# Side-chain substitutions in a minibinder against a polyketide cyclase

The site on this Acidimicrobium sp. polyketide cyclase posed a problem of mixed chemistry. Aromatic rings, methionines and valines offered a broad greasy surface, but among them lay a lysine, a threonine, backbone groups and tryptophan ring nitrogens. A binder had to cover the nonpolar atoms without stranding the polar ones.

Target sequence: MAHYVTTVPSSKTPEEAFAYMSDIRNFALWDKGIKKIDQVVGDGAGVGSGYDITVKGFGGKDSVFRYVTLECDSPTNVLVKGKNWMFTSVDRVTITPTATGCDVTYDAVLTANLVVWPMNIWLGTVFDKVGAVATRGLKKVLA

Starting binder, 81 residues in three helices: NIYKLFVKYVKRMIKVAKRMTDDLERAYELVLFLLELVEAVEEAYAKVGNDKAIIKAFEGLKKQLRALKKELKKKIKKQKQ

Backbone model:
């Protein structure tokens, strides 16, 4: 599996940061790996919200992950789980108040599914650079 | 040796991709994943090892995966015609 965790400071209130991050359609604004997001269940944030997220996959081929919001606890916690046939992603956003706004923690775990399960040992070697790019995007939108 | 184990598993996955005759799109996705993974693991190995058999094994895997990538792309294009 691959695991990426980053914490980004924000001048936004916890409520403002939560409103931005819990609407998963906004992920396209900071994650350059995302080509587009189509909401397929619900309208906006909330538990049970469903999205088809098209990413720039391996070799530049588009790949679509189906994501569902599993937890959406204003203003502190959003949990989403996304899948395609090879991989499952579990992503958590945690928001912690600070004296000047909040800290936003993005915690992503990518797992190779049963078909490619042994590759979990090496999956991190592909994922490391993606995390650094995502951190820079988060810093810009949450500043 | 973790790198010898990696080579073994990639060889297995190449065989899986060749047998996925009923889903060429998924076979193609698997091959693309394996190519990027081999390149990343090869880069990591270059920092810590110099076993010529392992280096040659990485080159062999890339050659097989690139050939299979081209074959699958042609088959997918023909299937859509």
């Amino acid at each position: 599996m691959a695991h990426y965790v980053t914490t980004v400071p924000s001048s936004k209130t916890p409520e403002e940061a939560f409103a931005y991050m819990s609407d998963i359609r906004n992920f396209a604004l900071w994650d350059k790996g995302i080509k587009k997001i189509d909401q397929v269940v619900g309208d906006g944030a909330g538990v049970g919200s469903g999205y088809d997220i098209t990413v720039k996959g391996f070799g530049g081929k588009d790949s679509v992950f189906r994501y569902v919001t599993l937890e959406c606890d204003s203003p502190t916690n959003v949990l989403v789980k996304g899948k395609n046939w090879m991989f499952t992603s579990v992503d958590r956003v945690t928001i912690t108040p600070t004296a000047t706004g909040c800290d936003v923690t993005y915690d992503a775990v990518l797992t190779a599914n049963l078909v490619v399960w042994p590759m979990n040992i090496w999956l991190g070697t592909v994922f490391d650079k993606v995390g650094a790019v995502a951190t820079r995007g988060l810093k810009k939108v949450l500043a | 040796n973790i790198y010898k184990l990696f080579v073994k598993y990639v060889k297995r996955m190449i065989k899986v991709a060749k047998r996925m005759t009923d889903d060429l799109e998924r076979a193609y996705e698997l091959v693309l994943f394996l190519l990027e993974l081999v390149e990343a693991v090869e880069e990591a190995y270059a920092k810590v090892g110099n076993d010529k058999a392992i280096i040659k094994a990485f080159e062999g895997l890339k050659k097989q995966l690139r050939a299979l990538k081209k074959e699958l792309k042609k088959k997918i294009k023909k299937q859509k015609q």

Structures and binding outcomes were all computed, with better or worse judged from modelled interfaces and nothing measured. Each variant was compared with its parent, the best design up to that point. All substitutions were in the binder.

## Histidine in place of Phe33, arginine in place of Glu36

Predicted affinity was far lower. On the binder's second helix, Phe33 had nestled among target Phe58, Met86, Phe87, Val116, Met119 and Leu123. The smaller, more polar histidine kept only Met86 and Phe87, probably filling this hydrophobic pocket poorly. Arg36 reached target Val126 but lacked the glutamate's hydrogen bond to the target's Gly59 backbone.

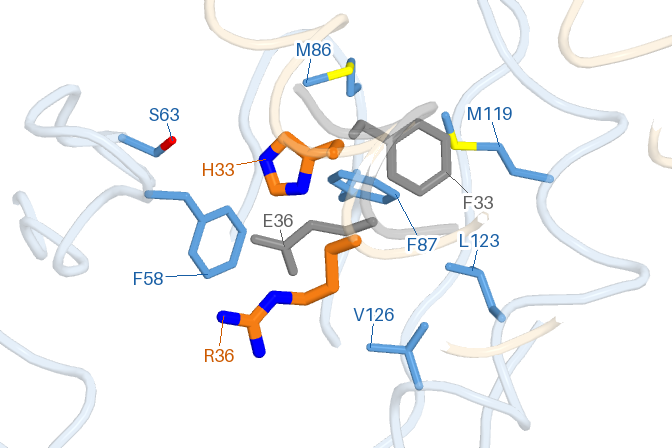
His33 and Arg36 near target Phe58, Met86, Phe87 and Val126, with old side chains gray, new ones orange and target residues blue. In every panel, a dashed line is a polar contact in that particular model; the discussion ignores those that don't recur across predictions.

## Phenylalanine in place of Tyr9, lysine in place of Arg26, glutamate in place of Leu37

This variant was predicted to bind worse. Phe9 lost target Met119, while Lys26 kept the contact with target Trp85. Leu37 had lain against target Met119, Trp122 and Val126; glutamate lost Trp122 and set a charge beside the others, a plausible cost.

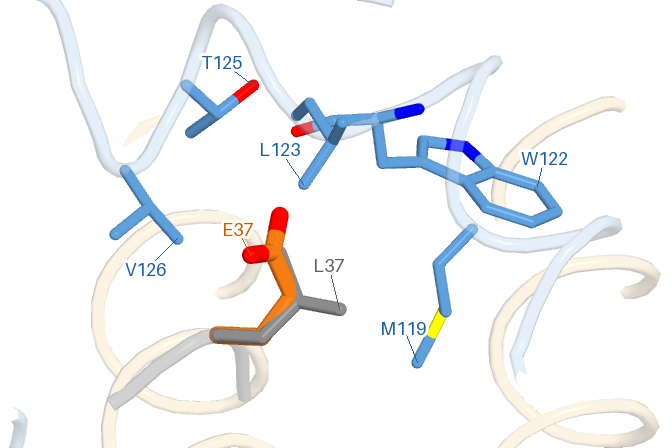
Glutamate in place of Leu37, with target Met119, Trp122 and Val126.

## Phenylalanine in place of Leu5, phenylalanine in place of Glu29

The pair made a poorer predicted binder. Phe5 touched target Trp122, as leucine had. Phe29 spread over target Ser63, Trp85, Met86 and Phe87, but gave up the glutamate's hydrogen bond to Trp85 and contact with target Lys61. The binder's Glu36 also lost its backbone bond. The added nonpolar contact apparently did not repay these losses.

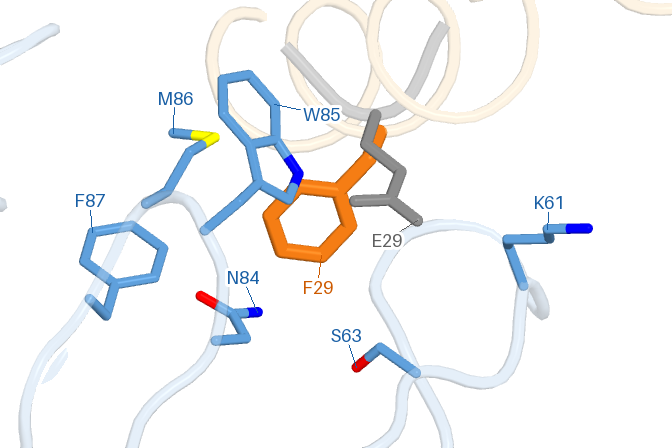
Phenylalanine in place of Glu29, with target Lys61, Ser63, Trp85, Met86 and Phe87.

## Glutamate in place of Leu32, aspartate in place of Glu36

These substitutions were expected to reduce affinity. Glu32 kept the leucine's neighbours, target Phe58 and Lys61, and hydrogen-bonded to the Lys61 backbone, though a carboxylate probably covered the Phe58 ring less well. Asp36 missed the bond to target Gly59, and binder Phe33 slipped from target Met86 and Val116.

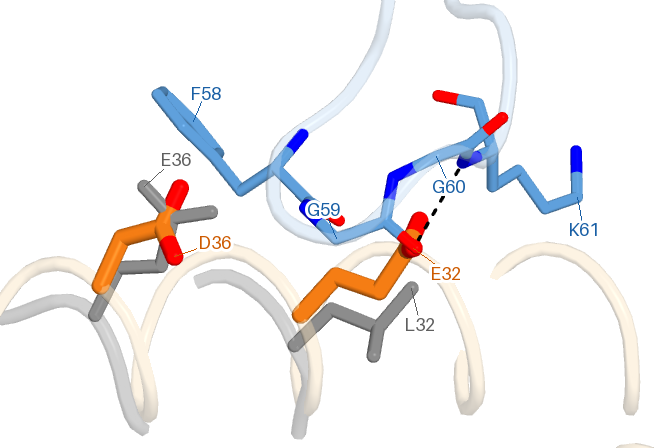
Glu32 and Asp36 beside target Phe58, Gly59 and Lys61.

## Phenylalanine in place of Leu30, proline in place of Glu36

Predicted affinity fell sharply. Phe30 stayed on target Trp85 and traded Met86 for Val116 and Met119, while binder Phe33 lost Val116. Pro36 could not hydrogen-bond to target Gly59 and, lacking an amide hydrogen, may have strained the second helix.

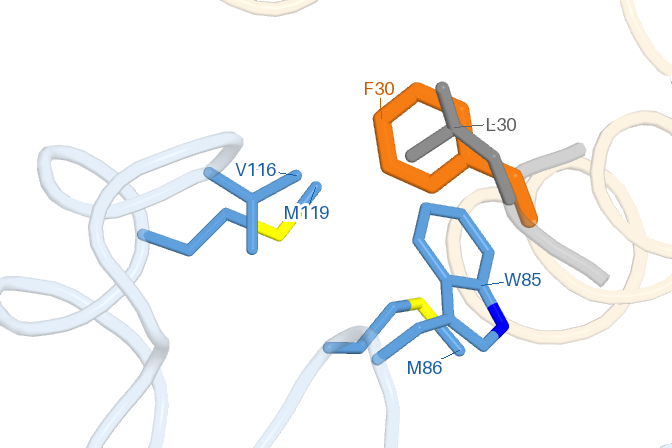
Phenylalanine in place of Leu30, with target Trp85, Met86, Val116 and Met119.

## Glutamine in place of Tyr9, aspartate in place of Glu36

The variant was predicted to bind better and became the parent. On the first helix, Tyr9 had rested against target Pro118, Met119 and Trp122. Glutamine kept Pro118 and Met119 and hydrogen-bonded to Trp122, suggesting that a slim amide suited this spot. Asp36 this time held the bond to target Gly59. Binder Tyr3 also gained contact with Trp122 as Leu5 lost it.

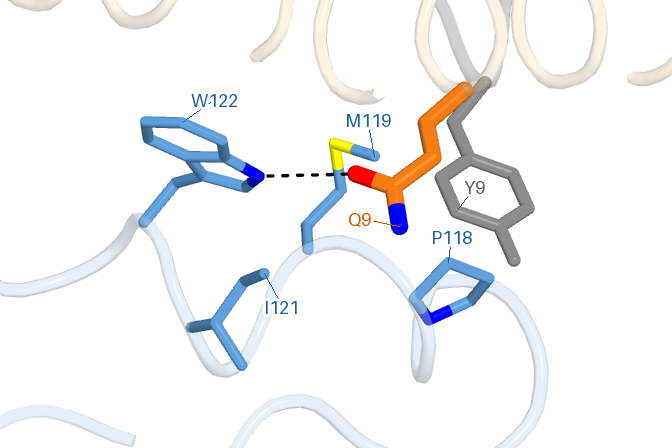
Glutamine in place of Tyr9, with target Pro118, Met119 and Trp122.

## Valine in place of Ile2, tyrosine in place of Leu30, isoleucine in place of Leu32

This was a much poorer predicted binder. Val2 remained on target Trp122, and Ile32 lost target Gly59. Tyr30 extended beyond target Trp85 to Val115 and Val116, hydrogen-bonding to the Val115 backbone. Binder Glu29 meanwhile left target Lys61, so the larger ring may have disturbed the fit nearby.

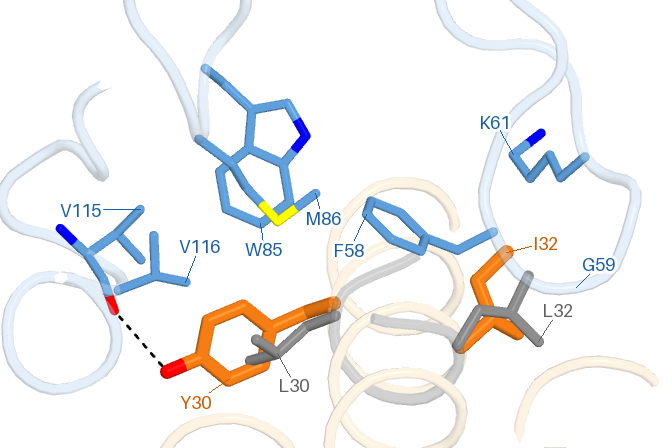
Tyr30 and Ile32 with target Phe58, Lys61, Trp85, Val115 and Val116.

## Methionine in place of Ile2, arginine in place of Lys63

Predicted affinity was essentially unchanged, and the parent was kept. Methionine offered target Trp122 a nonpolar surface much as isoleucine had. Position 63, on the binder's third helix, had no lasting target contact with either side chain.

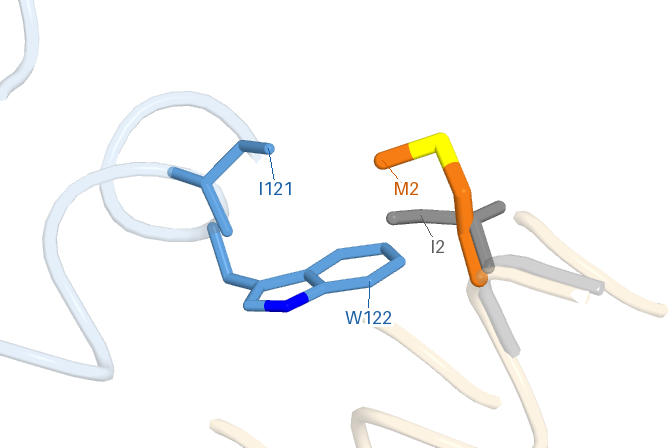
Methionine in place of Ile2, with target Ile121 and Trp122.

## Glutamine in place of Met20, tyrosine in place of Arg26

The variant was predicted to bind far worse. Met20, in the loop after the first helix, had touched target Trp85, and the polar glutamine no longer did. Tyr26 still met that ring, as arginine had. Losing the methionine's hydrophobic cover was a plausible cause, though it was not tested alone.

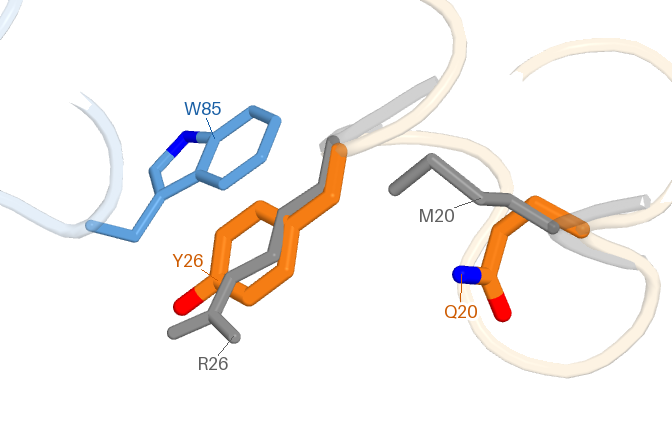
Gln20 and Tyr26 with target Trp85.

## Methionine in place of Ile2, glutamate in place of Asp36, isoleucine in place of Glu39

Predicted binding stayed about level, so the parent stood. Met2 again met target Trp122, and position 39 stayed clear of the target. Glu36 matched the aspartate's contact with target Phe58 and bond to Gly59. Either acid seemed to serve, pointing indirectly to Gln9 as the source of the earlier gain.

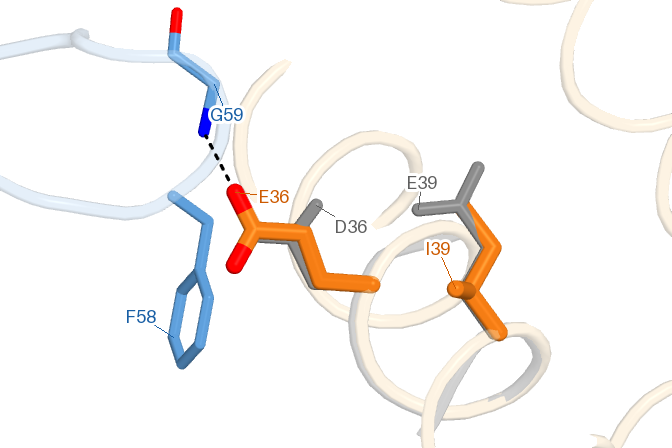
Glu36 and Ile39 with target Phe58 and Gly59.

## Glutamate in place of Gln9, tryptophan in place of Leu30

Together these were expected to reduce affinity greatly. Glu9 touched target Met119 and Trp122 but lost Pro118 and the hydrogen bond to Trp122; unlike an amide, a carboxylate cannot donate such bonds. Trp30 reached from target Trp85 to Val115 and Val116, and, as with Tyr30, binder Glu29 left target Lys61.

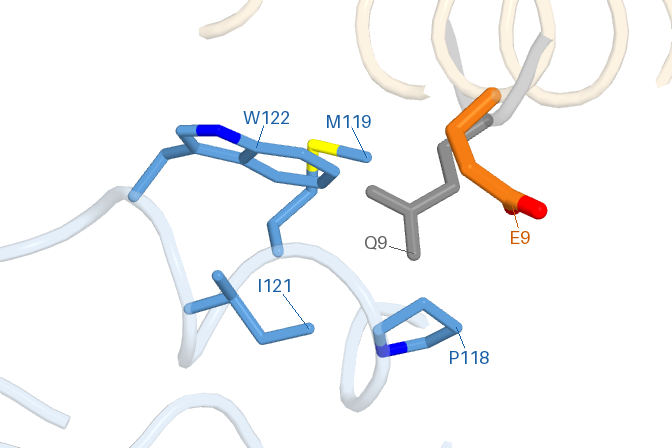
Glutamate in place of Gln9, with target Pro118, Met119 and Trp122.

## Lysine in place of Arg26, isoleucine in place of Leu32, methionine in place of Glu43

Predicted affinity was lower. Lys26 kept target Trp85, and Ile32 kept target Phe58 and Lys61 but again lost Gly59. Met43 gave up the glutamate's faint contact with target Lys129. These small shifts did not clearly explain the result.

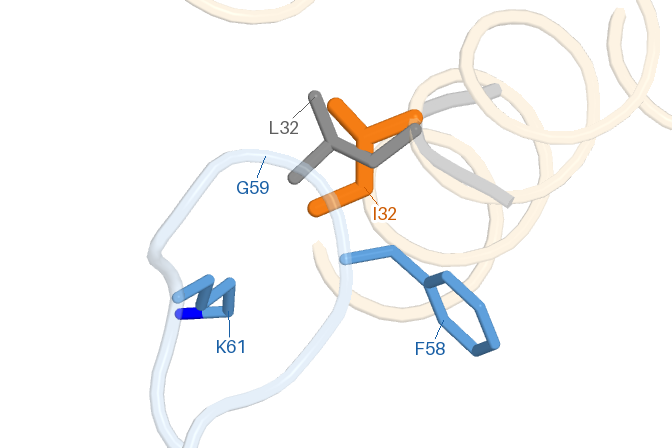
Isoleucine in place of Leu32, with target Phe58, Gly59 and Lys61.

## Histidine in place of Gln9, phenylalanine in place of Arg26, isoleucine in place of Phe33

The result was a far poorer predicted binder. It could not be placed reliably on the target, so its contacts were unknown. The substitutions removed the amide bonded to target Trp122, the arginine against Trp85 and the ring in the central pocket, and their effects could not be separated.

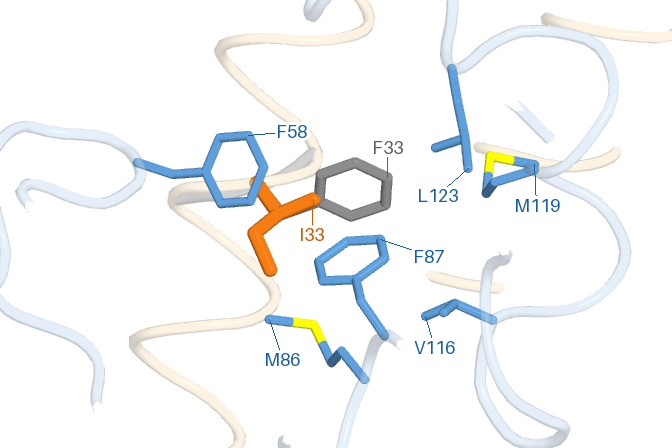
Isoleucine in place of Phe33, overlaid on the parent's pose, with target Phe58, Met86, Phe87, Val116, Met119 and Leu123.

## Threonine in place of Leu37, arginine in place of Ala44, alanine in place of Lys77

Predicted affinity was higher, and this variant became the parent. Ala44 had made no steady contact, whereas the long arginine lay against target Thr125 and hydrogen-bonded to it. Thr37 kept target Val126 but lost Met119 and Trp122, and position 77 remained off the interface. The arginine's reach was a plausible, though unisolated, source of the gain.

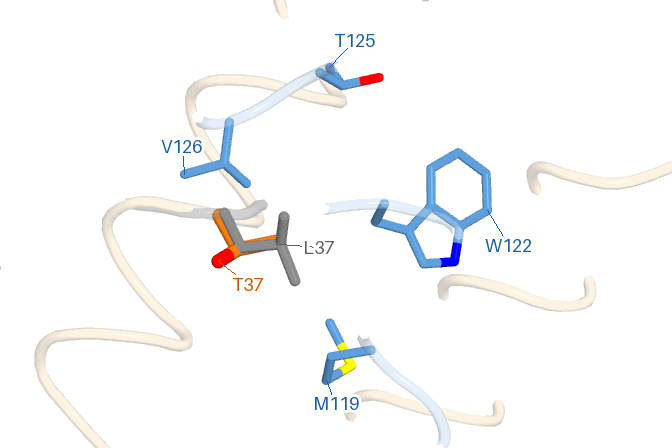
Threonine in place of Leu37, with target Met119, Trp122, Thr125 and Val126.

## Histidine in place of Leu30, valine in place of Leu34, alanine in place of Thr37

This variant was predicted to bind much worse. His30 still touched target Trp85, but with a more polar side chain, and binder Glu29 once more left target Lys61. Val34 lost a glancing contact with target Met119, and Ala37 only grazed target Met119 and Val126. The second helix's nonpolar face had probably become too thin.

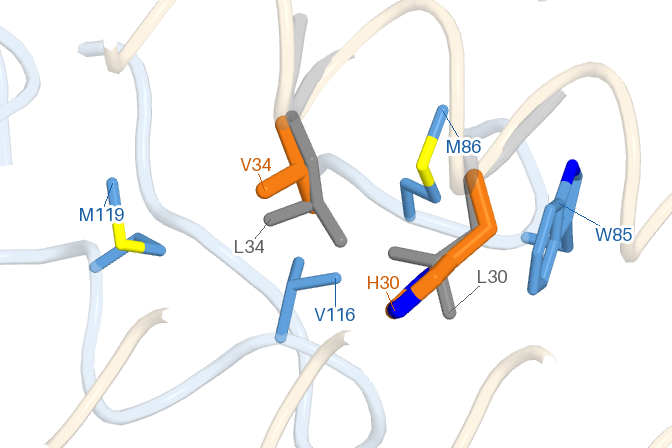
His30 and Val34 with target Trp85, Met86, Val116 and Met119.

## Glutamine in place of Leu30, leucine in place of Phe33, asparagine in place of Arg44

Predicted affinity dropped steeply, and the modelled binding arrangement was too uncertain to read. The parent had used these positions to meet target Trp85, the central pocket and Thr125. Greater polarity at 30 and shorter reach at 33 and 44 may have weakened all these anchors.

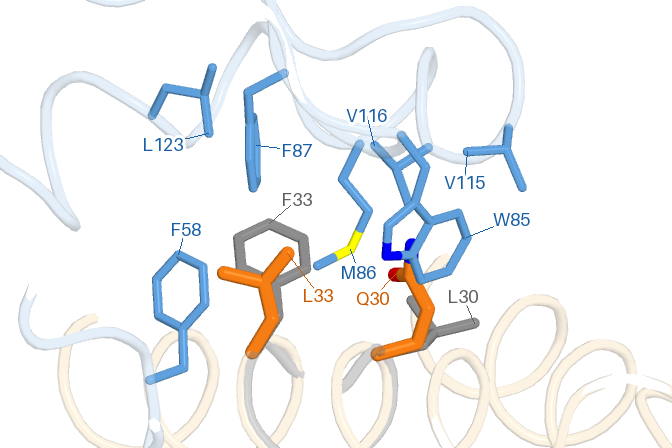
Leu33 and Gln30, overlaid on the parent's pose, with target Phe58, Trp85, Met86, Phe87 and Val116.

## Methionine in place of Phe6, leucine in place of Met13

These substitutions were expected to enhance affinity and were carried forward. Phe6 had touched target Met119 and Trp122, while methionine kept only Trp122. Position 13 switched from target Val116 to Met119. The first helix may have settled more comfortably with its nonpolar contacts redistributed, but the contacts alone did not explain the gain.

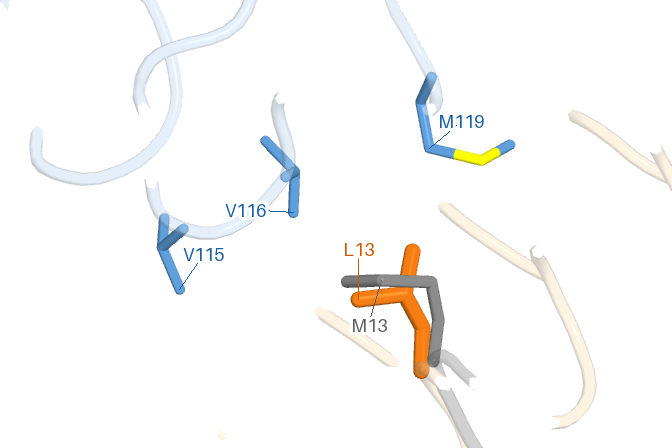
Leucine in place of Met13, with target Val115, Val116 and Met119.

## Leucine in place of Ile2, glutamate in place of Phe33, alanine in place of Val41

Predicted binding was far weaker. Glu33 kept only target Met86 and Phe87, and probably paid heavily for bringing charge into the hydrophobic pocket. Leu2 and Ala41 both left target Trp122, the former for Thr125 and the latter for a slight touch on Val126. Binder Gln9 lost its hydrogen bonds to Trp122 and the target's Pro118 backbone.

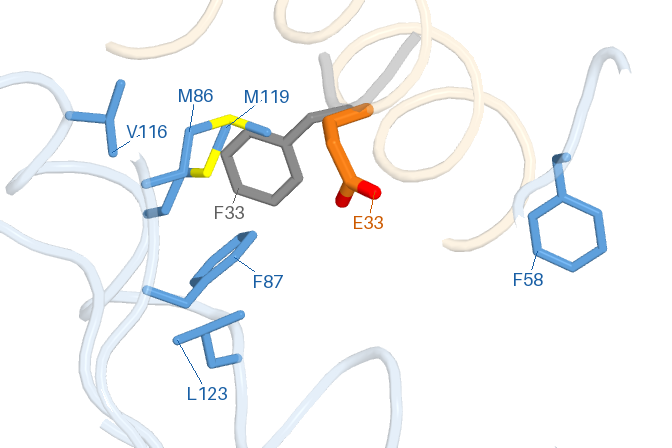
Glutamate in place of Phe33, with target Phe58, Met86, Phe87, Val116, Met119 and Leu123.

## Methionine in place of Glu29, isoleucine in place of Phe33

The variant was a much poorer predicted binder. Met29 touched target Lys61 and Met86 but lost the hydrogen bond to Trp85. Ile33, although nonpolar, failed to reach target Val116 and Leu123, suggesting that size and shape also mattered in the pocket. Binder Gln9 again lost its hydrogen bonds, and a new salt bridge from binder Arg44 to target Asp128 did not make up the difference.

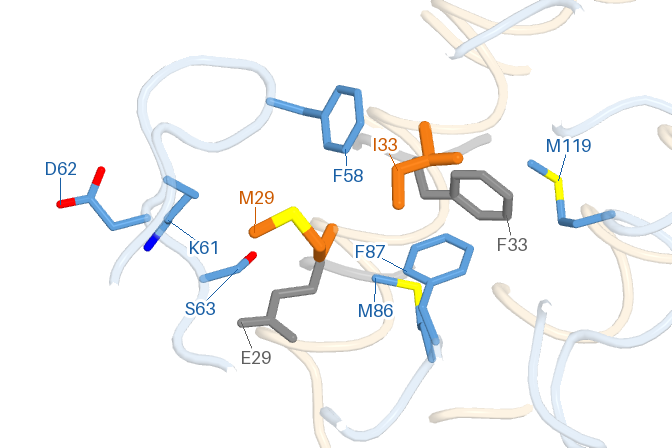
Ile33 and Met29 with target Phe58, Lys61, Met86, Phe87 and Met119.

## The resulting design and the target's preferences

The best design was the variant that introduced Met6 and Leu13, and it also carried Gln9, Asp36, Thr37, Arg44 and Ala77. It was predicted to bind far better than the starting binder, with a confidently modelled interface.

Final sequence: NIYKLMVKQVKRLIKVAKRMTDDLERAYELVLFLLDTVEAVEERYAKVGNDKAIIKAFEGLKKQLRALKKELKKKIAKQKQ

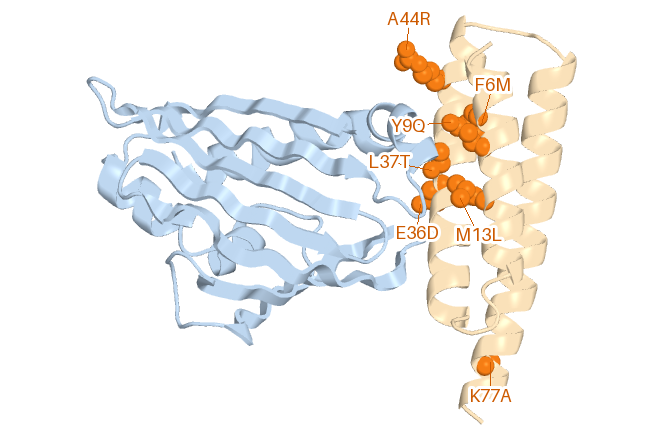
The final complex, with the target pale blue, the binder pale orange and side chains that differ from the start as orange spheres.

Since substitutions always came in groups, the preferences at single positions remained inferences. Above all, the predictions favored phenylalanine at binder position 33, spanning the hydrophobic pocket, and leucine at 30, beside target Trp85. Every variant that replaced either had far lower predicted affinity. They also favored Met20 against Trp85, Leu32 against target Phe58, Leu13 against target Met119, and nonpolar side chains at 2, 6 and 41 around target Trp122. Position 37 accommodated a small, uncharged threonine.

Around that core, the predictions favored polar groups with specific partners: Gln9 for target Pro118 and Trp122, Glu25 for a salt bridge to target Lys61, Glu29 for Trp85, either acid at 36 for the target's Gly59 backbone, and the long Arg44 for target Thr125. They argued against charge at 32, 33 or 37, rings or polar groups at 30, proline in the second helix, and trading an established hydrogen bond for more nonpolar contact.